The target is a SnoaL-like domain protein from Vibrio.

Target sequence: MTTYRNFVRTLYNAVDAKDTQALAELLHPDVSFVFSNSDPVKGIDSVLAINAQFFTTIHSMSHSFYGIYEDGDDLMCDGQVSYIRLDGTPHKANFATVLRLQDGLIREYRIYADLSGL

Starting nanobody, numbered sequentially rather than by an antibody scheme: QVQLVESGGALVQPGGSLRLSCAASGRTLSSFDTRWYRQAPGKEREWVAYIYARYGKTLYEDSVKGRFTISRDDARNTVYLQMNSLKPEDTAVYYCAALDTPFLDVRPYWGQGTQVTVSS

Predicted starting complex, target first:
């Protein structure tokens, strides 16, 4: 139970640090990544690349959680992300994330957030 | 930069064993996730085995579990794939790959491949 909270926090510590190597340690080779309504990105190299590209578009980010939930191999969380844009201006968005684990690694990685104002 | 050279591919009979080697130069493999892929004729390249950098976790594709073992020898800067109980469907070119994740970037490196043929 508490192990799943640690997993979610580990993921977002890696994301907030823009730590591509730490993120890679959490992903299954066949991972599927979906951001809101975008088409799925499949495969660990592709998922790392699209996330690394996103990291270059912002100065910093910090996730805080309203809740972290689990049901079997499904982990979920919701909260707020605070961004600083490259020009130094702030932006906040609500987010929800659904993870499905396989072999202790992220097999499905779905993020729901409206970043249209970012 | 890192250079990867695979070796050990051969023609073997079904049920046989092989050990593939992937020697790296330029940088140490312990700082990369390293993996083996294979590509059968007319098919897409598929992952076979992973060894993750930080904690050495290993992962195997379902069709090779229990038969193949990936390992890393840091002293020799080499990753191995021990292949046991080989089947004709294991016939493929086997590629070693390393994934470098420098800050804000992702850089894959590939070897040239080594041919494994399993036939009676």

Every structure and binding effect described here is a computed prediction, not a measurement.

Does p.Tyr50Asp weaken or strengthen the binder's grip? It is predicted to weaken it greatly, so the starting design remains the reference, the best design so far. The binder's Tyr50, in CDR2, rests against target Pro29 and Ile44, while the variant has no reliable pose. A short, charged side chain probably suits this nonpolar patch poorly.

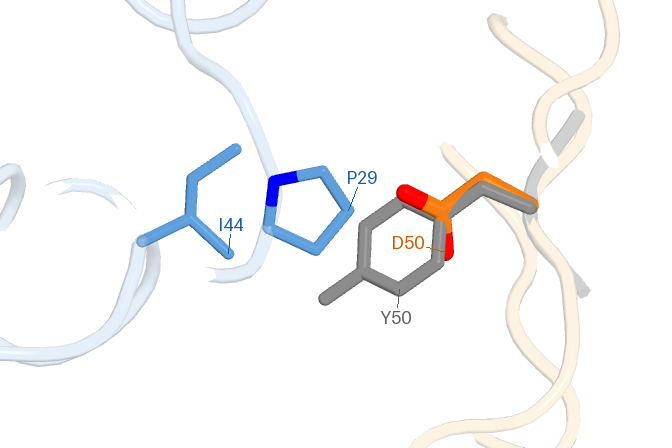
p.Tyr50Asp overlaid on the earlier pose, with the old side chain gray, the new one orange, and target Pro29 and Ile44 blue. Dashes in these pictures mark polar contacts in a single prediction; only those that persist from model to model count as bonds in the text.

Could p.Tyr52His weaken the interaction? Yes, a sharp weakening is predicted. The binder's Tyr52, also in CDR2, lies against target Glu25 and Leu105 and hydrogen-bonds to the backbone of target Leu27. With histidine, the binder cannot be placed with confidence, perhaps because the smaller ring cannot span those contacts.

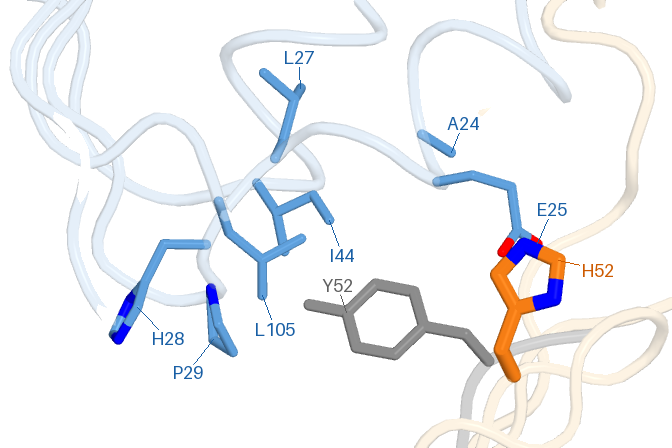
p.Tyr52His overlaid on the earlier pose, near target Glu25, Leu27 and Leu105.

Is p.Thr101Leu + p.Phe103Gly deleterious to binding? No, it is predicted to be highly advantageous, and both CDR3 edits enter the reference. The binder's Thr101 touches target Thr20 and Gln21, whereas leucine keeps Gln21 and reaches the nonpolar Leu48. Glycine trades phenylalanine's contact with target Lys18 for a backbone hydrogen bond to target Thr20.

Among other shifts, binder Lys65 gains a salt bridge to target Asp103. Better hydrophobic packing and a closer backbone approach may both help, but this step cannot separate the edits.

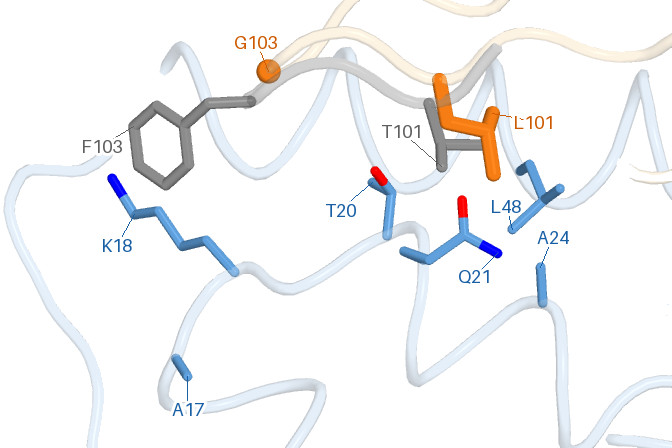
p.Thr101Leu + p.Phe103Gly beside target Lys18, Thr20, Gln21 and Leu48.

Should the p.Ser31Gly + p.Tyr52Arg variant bind worse than the new reference? Yes, it is expected to bind far worse. The binder's Ser31, in CDR1, only grazes target Gln21, so losing the well-connected Tyr52 seems the likelier reason that no convincing pose emerges.

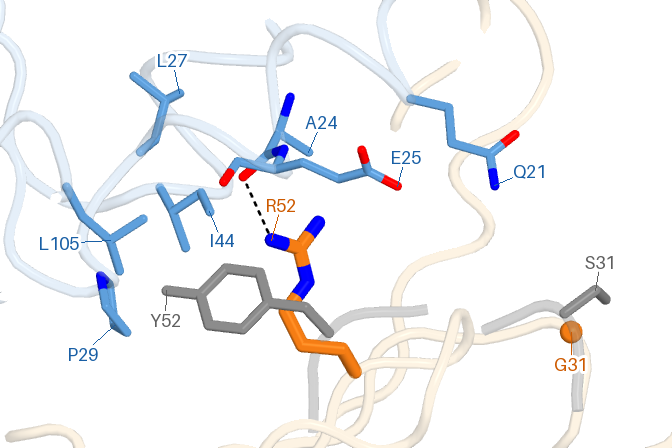
p.Ser31Gly + p.Tyr52Arg with target Gln21, Glu25 and Leu105.

Does p.Asp33Asn + p.Arg54Lys lose or gain affinity? It loses a great deal of predicted affinity. In CDR1, asparagine removes a negative charge close to target Glu25, which sounds helpful, but makes little contact. In CDR2, the binder's Arg54 leans on Glu25 and shares a backbone hydrogen bond with it, while lysine hardly reaches it. That loss may outweigh any relief from repulsion.

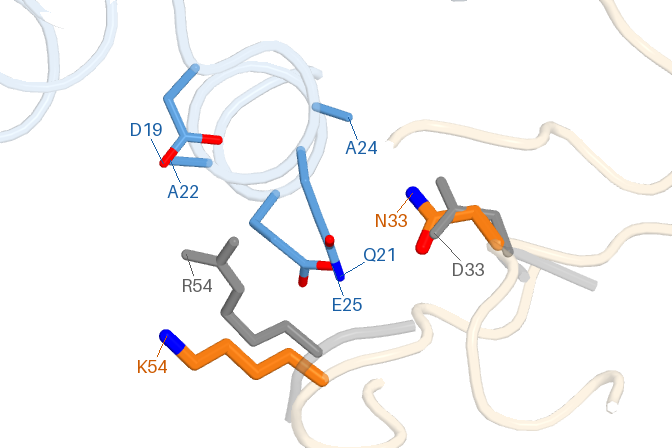
p.Asp33Asn + p.Arg54Lys near target Ala24 and Glu25.

Can you order p.Lys57Pro + p.Leu101Gln without worrying about losing binding? No, predicted binding drops steeply. The binder's Lys57, in CDR2, hydrogen-bonds to the backbone of target Asp103 and touches target Leu105, while its Leu101 meets target Gln21 and Leu48. The variant has no trustworthy pose. Proline may distort the backbone, and glutamine is a poorer hydrophobic partner.

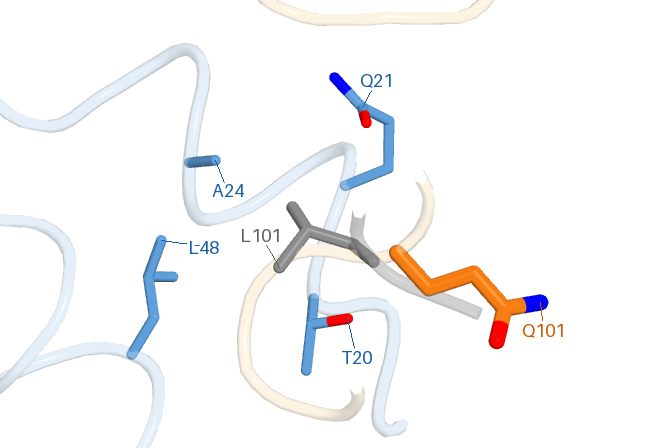
The p.Leu101Gln edit with target Thr20, Gln21 and Leu48.

Does p.Arg35His + p.Tyr52Ser loosen or tighten the grip? The modelled grip is far looser. The binder's Arg35, in CDR1, forms a salt bridge with target Asp45, which a shorter, mostly neutral histidine is unlikely to sustain. Serine, meanwhile, lacks the ring that covers target Glu25 and Leu105. Either could explain why no dependable complex appears.

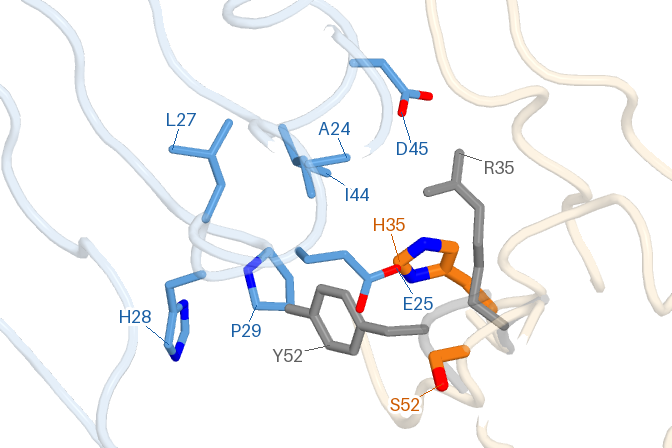
p.Arg35His + p.Tyr52Ser overlaid on the earlier pose, with target Glu25, Leu27 and Asp45.

Could p.Arg35Gly + p.Leu101Ala weaken the interaction? Yes, it is predicted to weaken it severely. Glycine forfeits the salt bridge to target Asp45, and alanine leaves target Gln21 and Leu48 for packing and a backbone hydrogen bond at Thr20. The binder shifts, its Trp47 losing a hydrogen bond to target Asp30 and its Tyr50 leaving target Ile44. One or both replaced side chains may therefore help set its orientation.

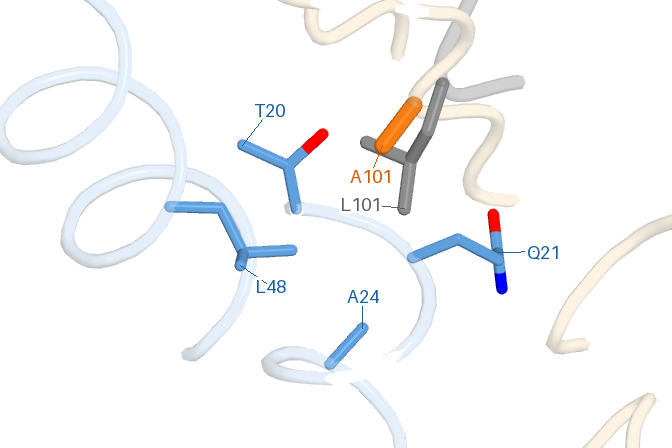
The p.Leu101Ala edit beside target Thr20, Gln21 and Leu48.

Is p.Tyr50Leu + p.Tyr52Met deleterious to binding? Yes, it is computed to be deleterious. The binder's Leu50 keeps target Pro29 but misses Ile44, and its Met52 merely brushes target Leu105, without tyrosine's hydrogen bond. A new salt bridge from binder Arg54 to target Glu25 apparently cannot compensate. Being hydrophobic seems insufficient for this pair of positions.

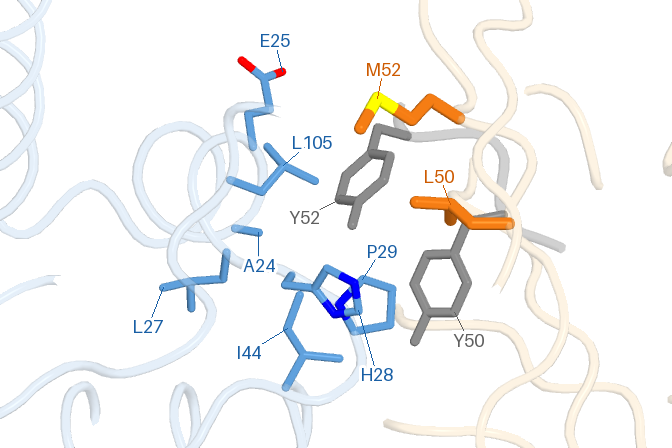
p.Tyr50Leu + p.Tyr52Met with target Pro29, Ile44 and Leu105.

Should p.Arg35His alone bind worse than the reference? Yes, it is predicted to bind much worse. Without the arginine that pairs with target Asp45, the binder finds no credible pose. Because this step isolates the edit, it suggests that a long, positive side chain matters here in its own right.

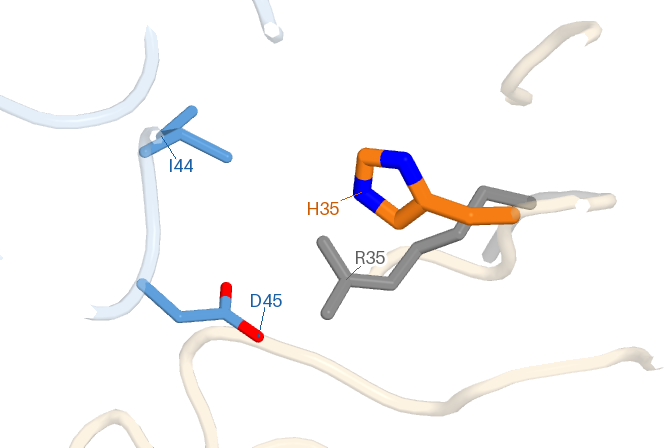
p.Arg35His overlaid on the earlier pose, beside target Ile44 and Asp45.

Does p.Tyr55Ser lose or gain affinity relative to the reference? It gains predicted affinity and is carried forward. The binder's Tyr55, in CDR2, scarcely meets target Glu25, whereas serine hydrogen-bonds to it through both backbone and side chain. Binder Arg54 and Leu101 also gain hydrogen bonds to target Gln21. A hydroxyl on a short side chain seems better placed to engage the glutamate.

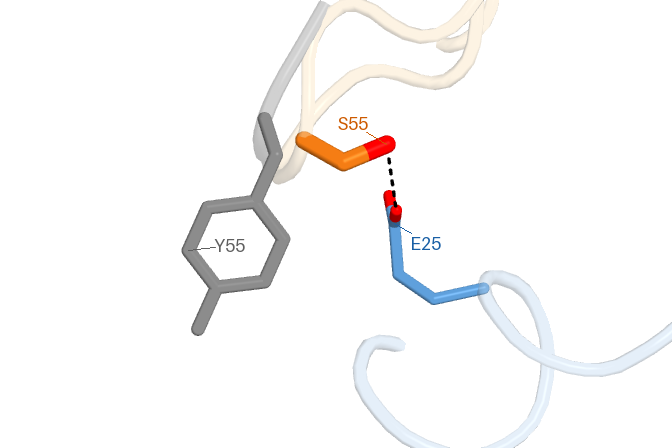
p.Tyr55Ser next to target Glu25.

Can you order p.Arg54Lys + p.Ser55Lys and count on keeping the binding? No, binding is expected to fall sharply. In the current reference, binder Arg54 makes a salt bridge to target Asp19 and a hydrogen bond to target Gln21, and lysine keeps neither. Binder Lys55 only skims target Glu25, losing serine's hydrogen bonds. Geometry appears to count for more than added positive charge, even on this acidic patch.

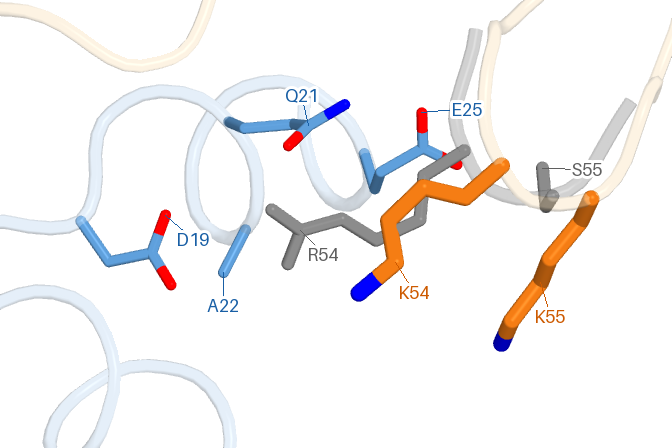
p.Arg54Lys + p.Ser55Lys with target Asp19, Gln21 and Glu25.

Does p.Tyr50Phe + p.Leu101Gln weaken or strengthen the grip? It weakens the predicted grip. Phenylalanine preserves the contacts with target Pro29 and Ile44. Glutamine gives up target Leu48 and hydrogen-bonds to target Thr20, while binder Gly103 loses its own bond to that residue. This points toward the CDR3 edit, although the missing tyrosine hydroxyl could contribute.

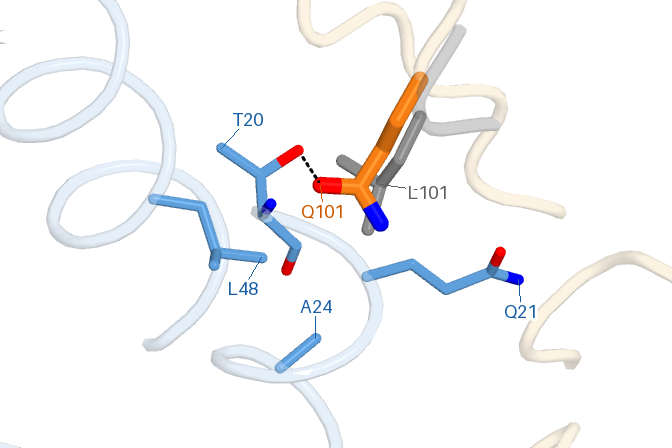
The p.Leu101Gln edit near target Thr20, Gln21 and Leu48.

Could p.Arg54His + p.Val106Phe weaken the interaction? Yes, the computed loss is large. In CDR3, phenylalanine keeps valine's contacts with target Leu48 and Ala49 and adds Thr20 and Ala52, but binder Leu101 comes away from Leu48. Histidine lacks arginine's bonds to target Asp19 and Gln21. Lost polar contacts, crowding or both may be responsible.

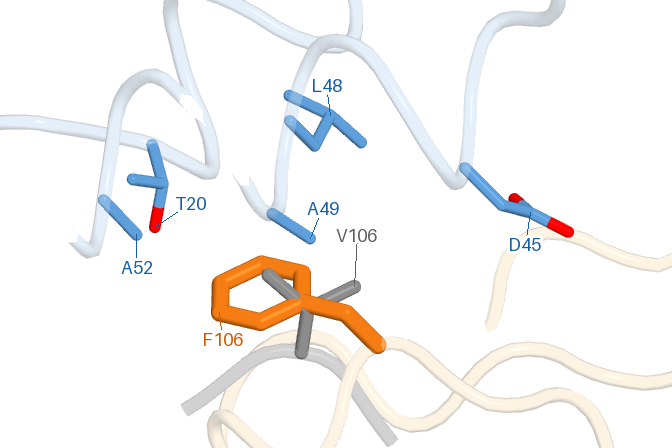
The p.Val106Phe edit among target Thr20, Leu48, Ala49 and Ala52.

Is p.Ser55Gly deleterious to binding? Yes, strongly so in the prediction. Serine's hydrogen bonds to target Glu25 vanish, and glycine makes no lasting contact. Neighbouring binder Arg54 also loses its hydrogen bond to target Gln21. Serine's benefit thus seems to involve more than removing tyrosine's bulk.

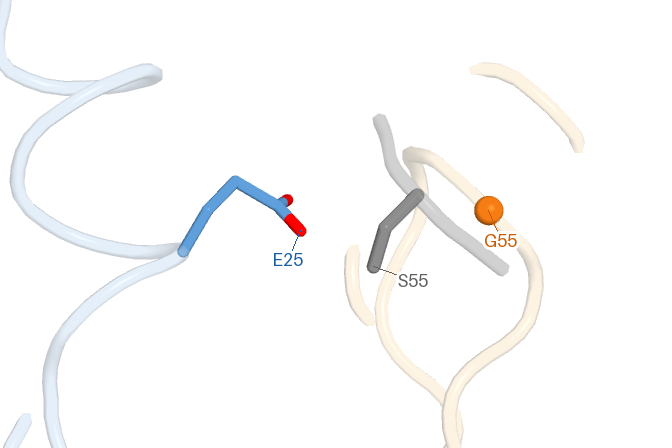
p.Ser55Gly next to target Glu25.

Should the p.Tyr52Gln + p.Val106Ala variant bind worse than the reference? Yes, it is modelled as far worse. Glutamine removes the ring that sits against target Ala24, Glu25 and Leu105, while alanine offers less than valine to target Leu48 and Ala49. No reliable pose remains, plausibly because two packing sites are thinned at once.

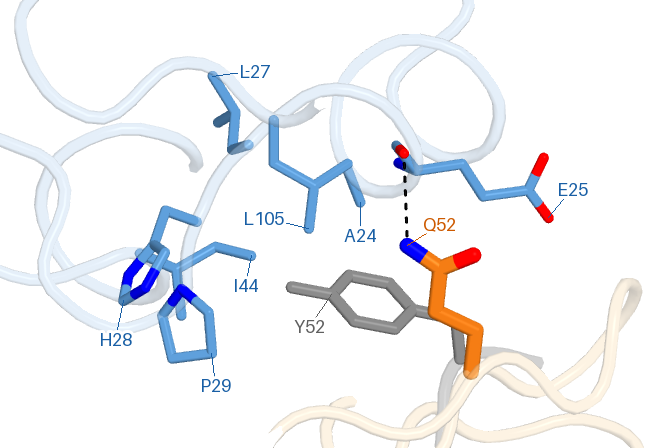
The p.Tyr52Gln edit with target Ala24, Glu25, Leu27 and Leu105.

The best design overall carries p.Tyr55Ser + p.Thr101Leu + p.Phe103Gly. It is predicted to bind far better than the start, with a confidently modelled interface.

Final sequence: QVQLVESGGALVQPGGSLRLSCAASGRTLSSFDTRWYRQAPGKEREWVAYIYARSGKTLYEDSVKGRFTISRDDARNTVYLQMNSLKPEDTAVYYCAALDLPGLDVRPYWGQGTQVTVSS

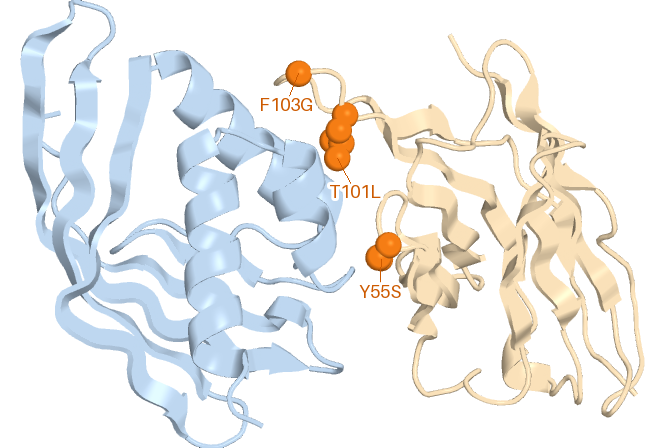
The whole final complex, with the target pale blue, the binder pale orange and the side chains that differ from the start as orange spheres.

So what does this target want from a binder? In CDR2, the predictions favor an aromatic ring at position 50 over target Pro29 and Ile44, and tyrosine at 52, where it both packs and bonds to the target backbone. Around target Asp19, Gln21 and Glu25, they favor arginine at binder position 54 and a small hydrogen-bonding serine at 55. In CDR1, they favor Arg35 opposite target Asp45.

In CDR3, the preferred combination is Leu101 and Val106 against target Leu48, with Gly103 bonding to target Thr20. These preferences, like that for Arg54, rest on paired edits and are less certain.

The predictions argue against a negative charge at binder position 50, replacing its Tyr52 or Arg35, and stripping its Ser55 down to glycine. Nor do they support trading well-placed hydrogen bonds and salt bridges for extra charge or bulk.